# Tuning a minibinder against a Bifidobacterium acyltransferase

The target is an acyltransferase from Bifidobacterium pseudolongum.

Target sequence: MKSINSFRNLRSRSIVRKIWPNLTASTTVRLPINVRGWKYITVGNDCYFGPGCRIEAWDSYGTESFSPTIMFGARTRVAGNLHIGAINSVVIGEDVLIGRDVFITDHAHGNSSIEQQTIAPNDRPLFSKGAVYVGDKVWICERAIILPGVHIGSGSIIGAGAVVTHDVPAGCVVGGNPARIVKHIVPPEQ

Starting binder: MSKWAKKMYKKLKKLYKEAKKKGNEQAAHIAKKAMEMVKVVKDNKEEKAAIRLMKRMIKKLLAGS

Co-folded model of the target and the binder:
Amino acid sequence: MKSINSFRNLRSRSIVRKIWPNLTASTTVRLPINVRGWKYITVGNDCYFGPGCRIEAWDSYGTESFSPTIMFGARTRVAGNLHIGAINSVVIGEDVLIGRDVFITDHAHGNSSIEQQTIAPNDRPLFSKGAVYVGDKVWICERAIILPGVHIGSGSIIGAGAVVTHDVPAGCVVGGNPARIVKHIVPPEQ
Amino acid sequence: MSKWAKKMYKKLKKLYKEAKKKGNEQAAHIAKKAMEMVKVVKDNKEEKAAIRLMKRMIKKLLAGS
């Protein structure tokens, strides 16, 4: 006789497979979850997604078309309520830990051009300043925000509530808004 | 393109062709995207690492098909 937890796990897996058919069998997802563009989202083995995640790969918006990709490397764990969106590329490495309520995006409504100043923000076309890369073994703490074009080097720690607007070297701790290097853990050289 | 980028592009194109031959649409999409990224890559360690991860994932997907 299966336990109550076993029944919940089997039911959750059935629901998740309908929403996210190409998810690796070894990955656990806690409901609720919103997945848009599952065909463009690749997850390595043994990942974990806590409840409340919103994972969105946009191949279109209004009259615009995109070729997005979102990637999670193996054994990456998300505590919950991740909001991640891509029109270009968001690549998350292996063995990454993502705290609750993190926001990761490679795009925004419009840009800072003078021509767009006369257009309501919600009506502006989506624009990606650049892809986002998160290296292996990075720890993104609770409520951090990772903005477009940011590259985070392996082994770094993004402090709770940090707003990362620029690249973070490998083996660093950053914090604040905008985020600044607080500490060098390990030299970036091999 | 740099020497590294030319070499990586060739590897990715071979994987793309293999993915298409096997009908692995997910692997083909990743390969095509990685090839695009290689064309604009600079000497940036994080960008190169991301492309290497994408290549590893393509290989894993193809090994499973």

All structures and binding effects here are model predictions, so experiments might tell a different story.

## 1. Glu46Thr

Glu46, in the binder's third helix, rests against target His151 and Gly153. Replacing it with threonine is predicted to strengthen binding, and this variant becomes the running best. Thr46 lies against target Tyr133 and His151, where a compact, uncharged side chain may fit more comfortably than a long acidic one.

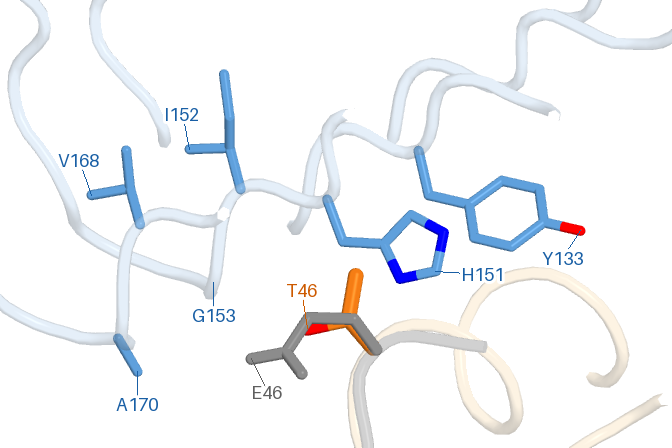
Glu46Thr near target Tyr133, His151 and Gly153, with the old side chain gray, the new one orange and target residues blue. Dashes in these pictures mark polar contacts in a single prediction; only those that persist from model to model count as bonds in the text.

## 2. Lys33Glu, Ala50Gly, Leu53Gly

Lys33, in helix 2, hydrogen-bonds to target Ser67 and Asn88. In helix 3, Ala50 meets target Val91 and Tyr133, while Leu53 covers Met71, Gly73 and Glu94. Predicted affinity falls sharply, and no reliable binding arrangement emerges. Glutamate cannot donate lysine's hydrogen bonds, and glycines remove nonpolar surface and loosen helices, so any of the three could be responsible.

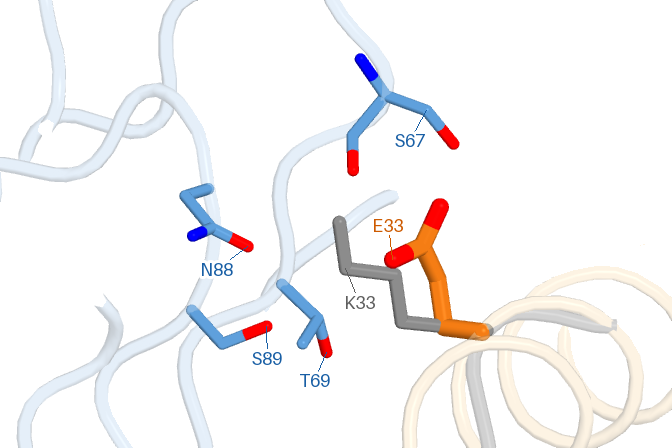
Lys33Glu near target Ser67, Thr69 and Asn88, with the variant overlaid on the earlier design's pose.

## 3. Tyr9Leu

Tyr9 sits in helix 1 and makes no lasting contact with the target. Predicted binding is essentially unchanged, so the running best stays. Leucine does not engage the target either, which probably explains the indifference.

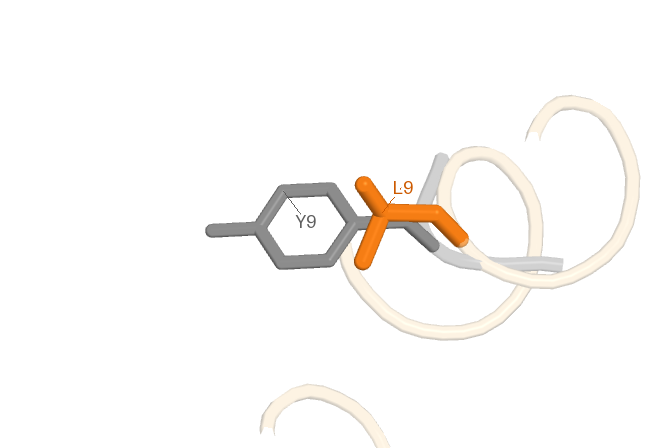
Tyr9Leu, with no target residue near enough to draw.

## 4. Ala49Asp

Ala49, in helix 3, has no consistent partner on the target. The calculation is neutral on aspartate, and the mutation is not kept. Asp49 grazes target Ser154, while binder Thr46 loses touch with Tyr133. This position seems peripheral enough to accept a charge.

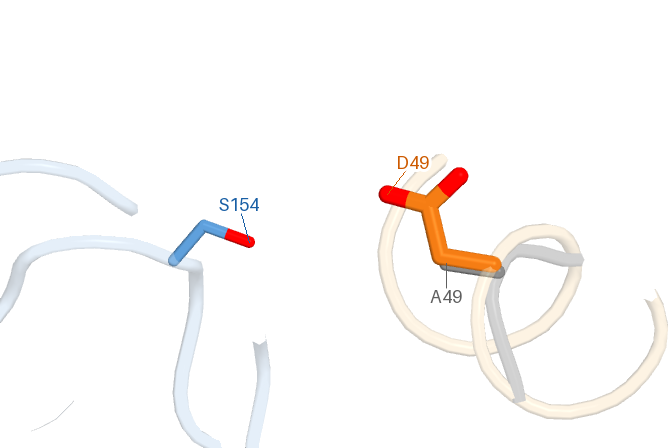
Ala49Asp beside target Ser154.

## 5. Ile30Ala, Leu53Arg, Arg56His

Ile30, in helix 2, lies against target Thr42 and Met71. Leu53 shares Met71, and Arg56 forms a salt bridge with target Glu94. Together, the mutations are predicted to weaken binding. Arg53 pairs with target Glu94 and Asp136, but leaves Met71. Ala30 hardly reaches Met71, and His56 only brushes Glu94. The new salt bridges apparently fail to repay the lost hydrophobic cover and the original charge pair.

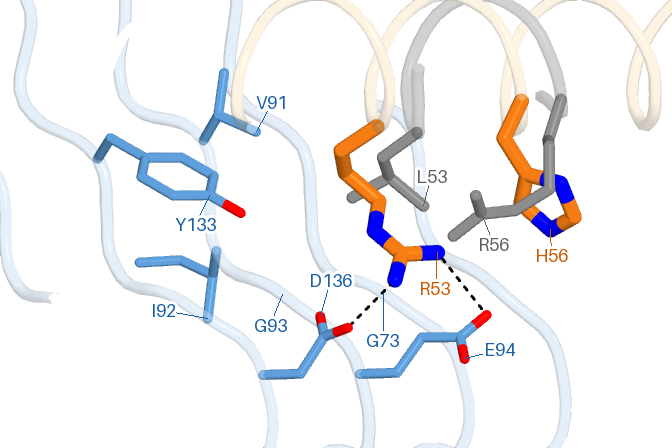
Leu53Arg and Arg56His near target Val91, Glu94 and Asp136.

## 6. Met37Leu, Arg52Lys, Lys60Met

Met37, in helix 2, leans on target Tyr133. In helix 3, Arg52 has no stable target contact and Lys60 skims target Asn45. The combination is predicted to improve binding, and all three mutations enter the running best.

Leu37 keeps Tyr133, Lys52 stays clear of the target, and Met60 lightly touches target Thr24 and Val43. Binder Lys33 and Met54 gain packing with Ser67 and Val91, respectively, while Thr46 trades Tyr133 for Gly153. The helices may be seated a little better, but no single mutation can take the credit.

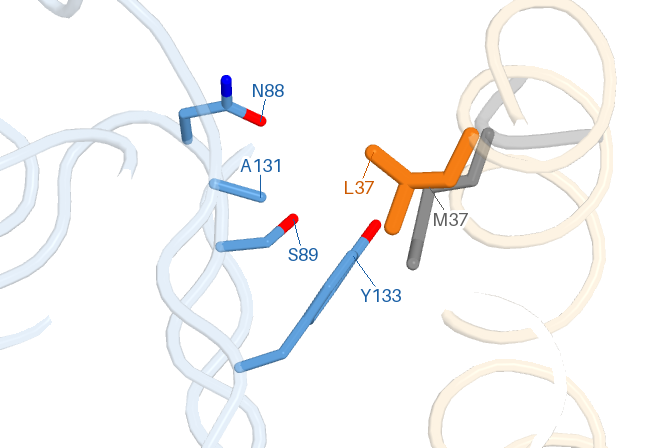
Met37Leu near target Ser89, Ala131 and Tyr133.

## 7. Gln26Tyr, Ile51Asp, Met57Trp

Gln26, in helix 2, hydrogen-bonds to target Asn22, Thr42 and the Ile41 backbone. Ile51 grazes target Tyr133, and Met57 lies across Thr42, Gly44 and Met71. The calculation strongly disfavors this variant and cannot place it convincingly on the target. Tyrosine may break glutamine's bonding network, tryptophan may be too bulky, and aspartate may disturb the binder's own packing.

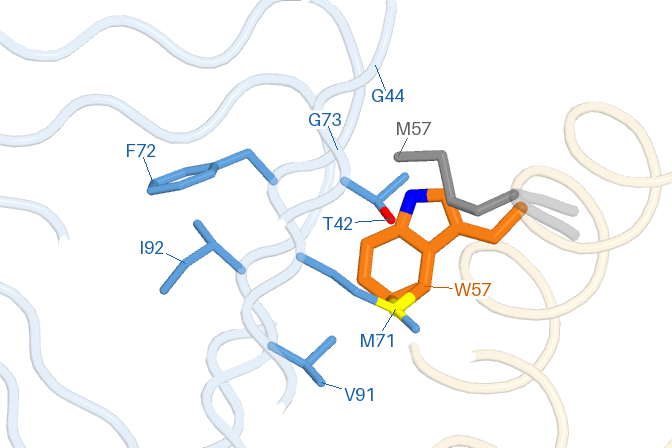
Met57Trp near target Thr42, Gly44 and Met71.

## 8. Thr46Ile

Thr46 now sits against target His151 and Gly153. With isoleucine, predicted affinity falls, so threonine stays. Ile46 retains both neighbors and adds target Ile152, so the contacts do not explain the decline. Touching more of the target is no guarantee of a gain.

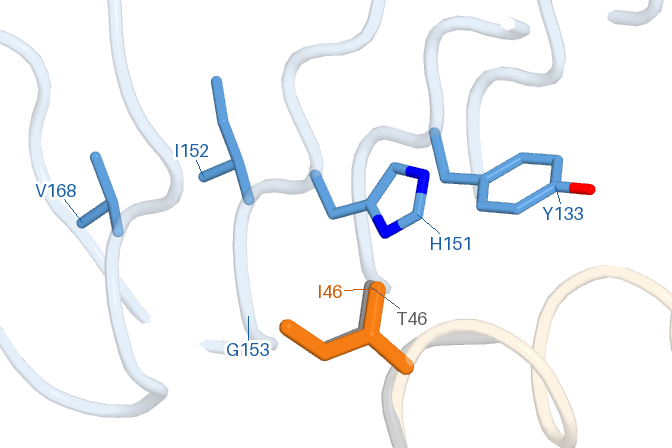
Thr46Ile near target His151, Ile152 and Gly153.

## 9. Arg56Lys

Arg56 supplies the salt bridge to target Glu94. Lysine leaves predicted binding about level and is not adopted. It forms the same bridge, suggesting that either long, positive side chain will serve.

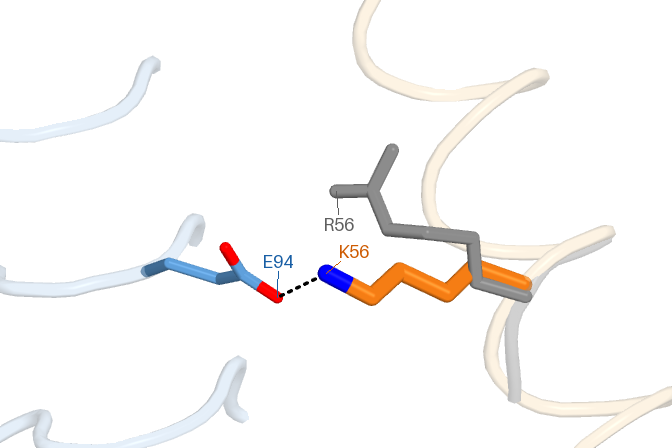
Arg56Lys beside target Glu94.

## 10. Thr46Ile, Ala49Asp, Arg56Lys

These mutations combine changes at Thr46, against target His151 and Gly153, at the unengaged Ala49, and at Arg56, paired with target Glu94. Predicted affinity hardly moves, and the running best stands. Ile46 again adds Ile152, Asp49 finds no partner, and Lys56 keeps the bridge, while binder Lys33, Leu37 and Ala50 shed some packing. The contacts do not show why isoleucine's earlier penalty disappears, so that penalty may depend on context.

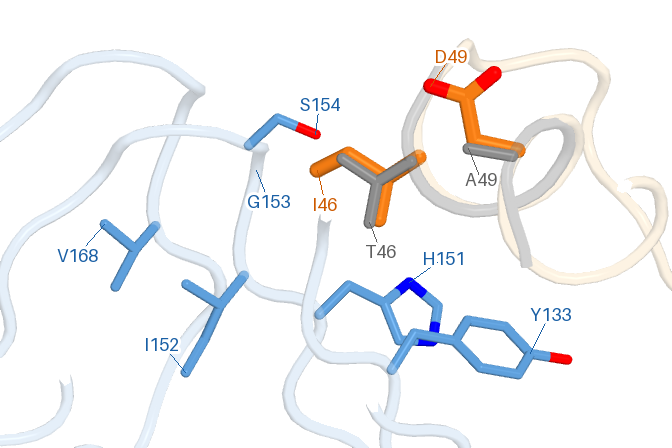
Thr46Ile and Ala49Asp near target His151, Ile152, Gly153 and Ser154.

## 11. Val41Ile, Ala50Phe, Met54His

Val41 lies in a binder loop with no regular target contact. Ala50 meets target Val91 and Tyr133, and Met54 meets Met71 and Val91. The calculation shows no clear preference, and none is carried forward.

Ile41 remains unengaged, His54 keeps methionine's partners, and Phe50 extends to target Ala131 and His151. Binder Glu47 gains a hydrogen bond to His151, but Leu37 loses Tyr133 and Thr46 loses His151. There seems to be room for a ring at position 50, with gains and losses perhaps canceling.

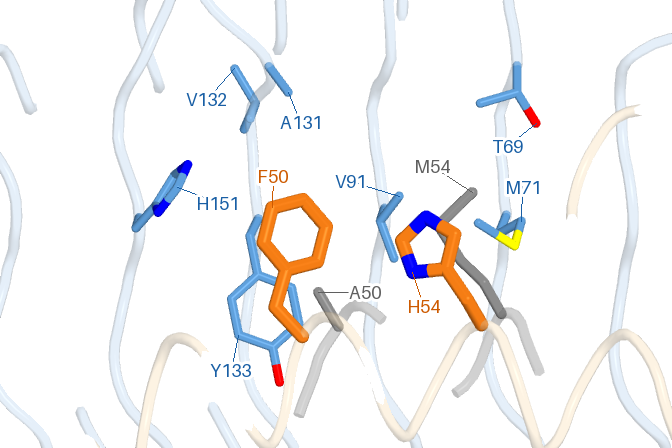
Ala50Phe and Met54His near target Met71, Val91, Tyr133 and His151.

## 12. Ala49Asp

Ala49, still without a target partner, is changed alone again, now in the updated running best. Predicted binding holds steady, and alanine stays. Asp49 once more only skims target Ser154, consistent with a tolerant spot at the rim.

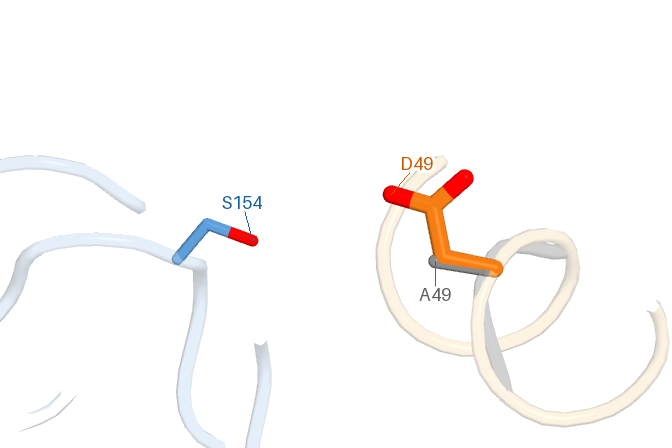
Ala49Asp next to target Ser154.

## 13. Gln26Asp, Lys33Asn, Leu37Tyr

All three positions are in helix 2. Gln26 bonds to target Asn22, Ile41 and Thr42, Lys33 bonds to Ser67 and Asn88, and Leu37 rests on Tyr133. The variant is predicted to impair binding severely, with no dependable model of the complex. Aspartate and asparagine may be too short to reach the original partners, and tyrosine may crowd its site.

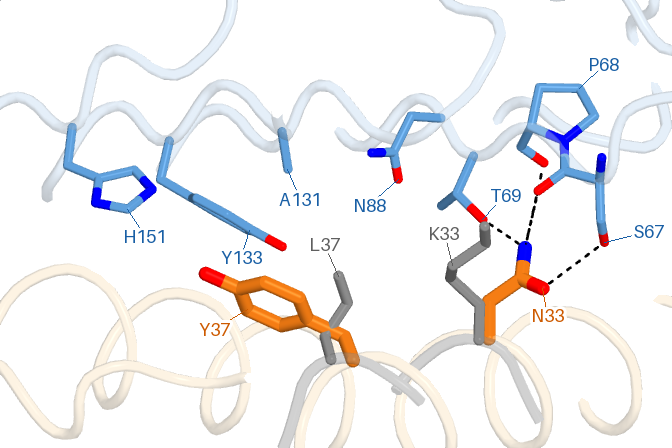
Lys33Asn and Leu37Tyr near target Ser67, Asn88 and Tyr133.

## 14. His29Phe, Leu37Met, Met54Leu

His29, in helix 2, nestles against target Tyr40 and Ser67 and hydrogen-bonds to the Pro68 backbone. Leu37 contacts target Tyr133, and Met54 contacts Met71 and Val91. Predicted affinity drops steeply. Met37 and Leu54 preserve those contacts, whereas Phe29 keeps only Tyr40. Its ring cannot supply histidine's hydrogen bond, making it the leading suspect, although it is not tested alone.

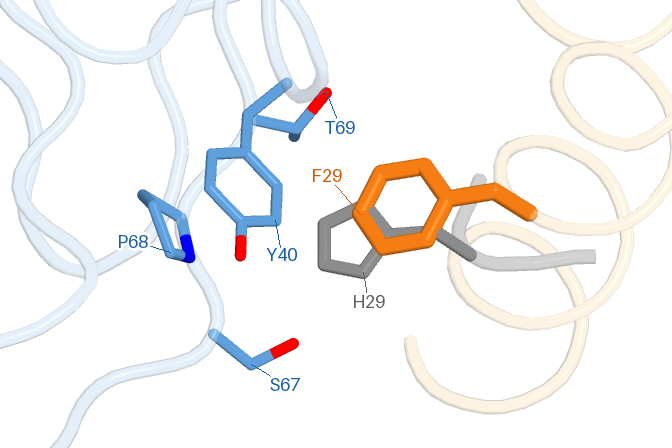
His29Phe near target Tyr40, Ser67 and Pro68.

## 15. His29Asn, Leu37Met, Thr46Asp

His29 holds target Tyr40, Ser67 and Pro68, Leu37 meets Tyr133, and Thr46 meets His151 and Gly153. This set is predicted to weaken binding greatly. Only glancing contacts remain: Asn29 with target Lys39, Met37 with Ser89, and Asp46 with Tyr133, His151 and Gly153. Polarity alone may not replace histidine's ring, and an acid at position 46 may undo threonine's benefit.

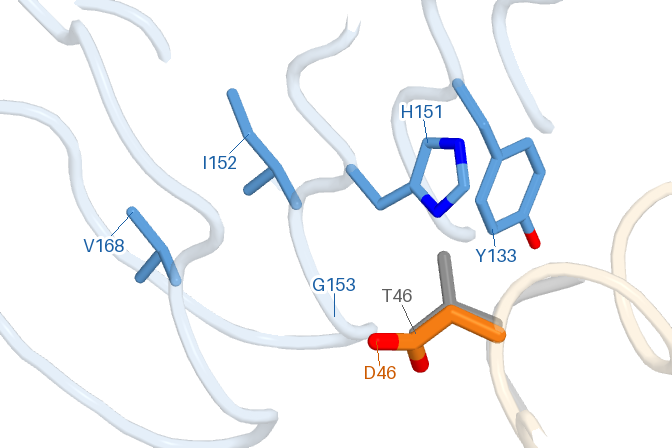
Thr46Asp near target Tyr133, His151 and Gly153.

## 16. Lys33Leu, Leu37Glu, Leu53Met

Lys33 bonds to target Ser67 and Asn88 and lies along Thr69. Leu37 rests on target Tyr133, and Leu53 spans Met71, Gly73, Gly93 and Glu94. The variant is heavily disfavored by the calculation. Leu33 keeps Thr69 but loses the hydrogen bonds, Glu37 merely brushes Ala131, and Met53 settles on Val91 and Gly93. Binder Arg56 gains a bridge to target Asp136, probably too little to offset the lost bonds and packing.

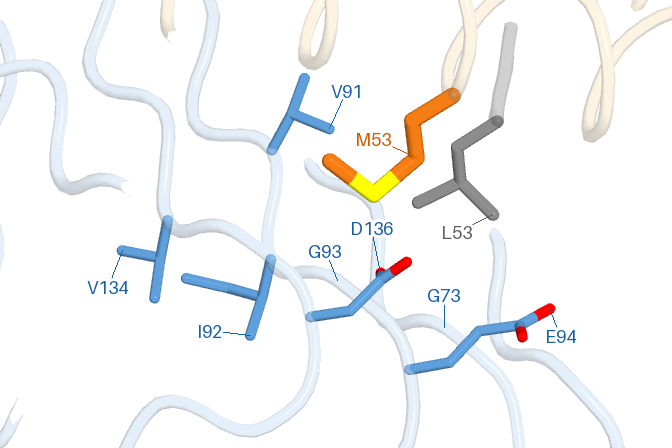
Leu53Met near target Val91, Gly93 and Glu94.

## What this target wants from a binder

The best design is variant 6, carrying Met37Leu, Glu46Thr, Arg52Lys and Lys60Met. Its predicted binding is far stronger than the starting design's, and its interface is modeled with confidence.

Final binder: MSKWAKKMYKKLKKLYKEAKKKGNEQAAHIAKKAMELVKVVKDNKTEKAAIKLMKRMIKMLLAGS

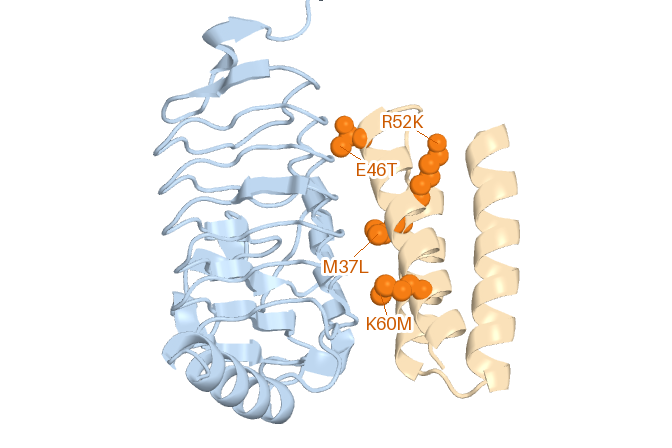
The final complex, with the target pale blue, the binder pale orange and side chains that differ from the start as orange spheres.

On helix 2, the predictions favor hydrogen-bonding side chains with the right reach: Gln26 for target Asn22, Ile41 and Thr42, His29 for the Pro68 backbone beside Tyr40, and Lys33 for Ser67 and Asn88. Every variant altering one of these fares far worse, though always with other mutations present.

The predictions also favor nonpolar cover over target Met71, Val91 and Tyr133, supplied by binder Ile30, Leu37, Ala50, Leu53, Met54 and Met57. Compact, neutral threonine is preferred at position 46, near target His151, and either arginine or lysine at position 56 suits target Glu94. Binder positions 9 and 49 tolerate the changes tried.

The calculations argue against acids at position 46 and, more tentatively, against glycines in helix 3 or giving up hydrophobic packing for extra salt bridges.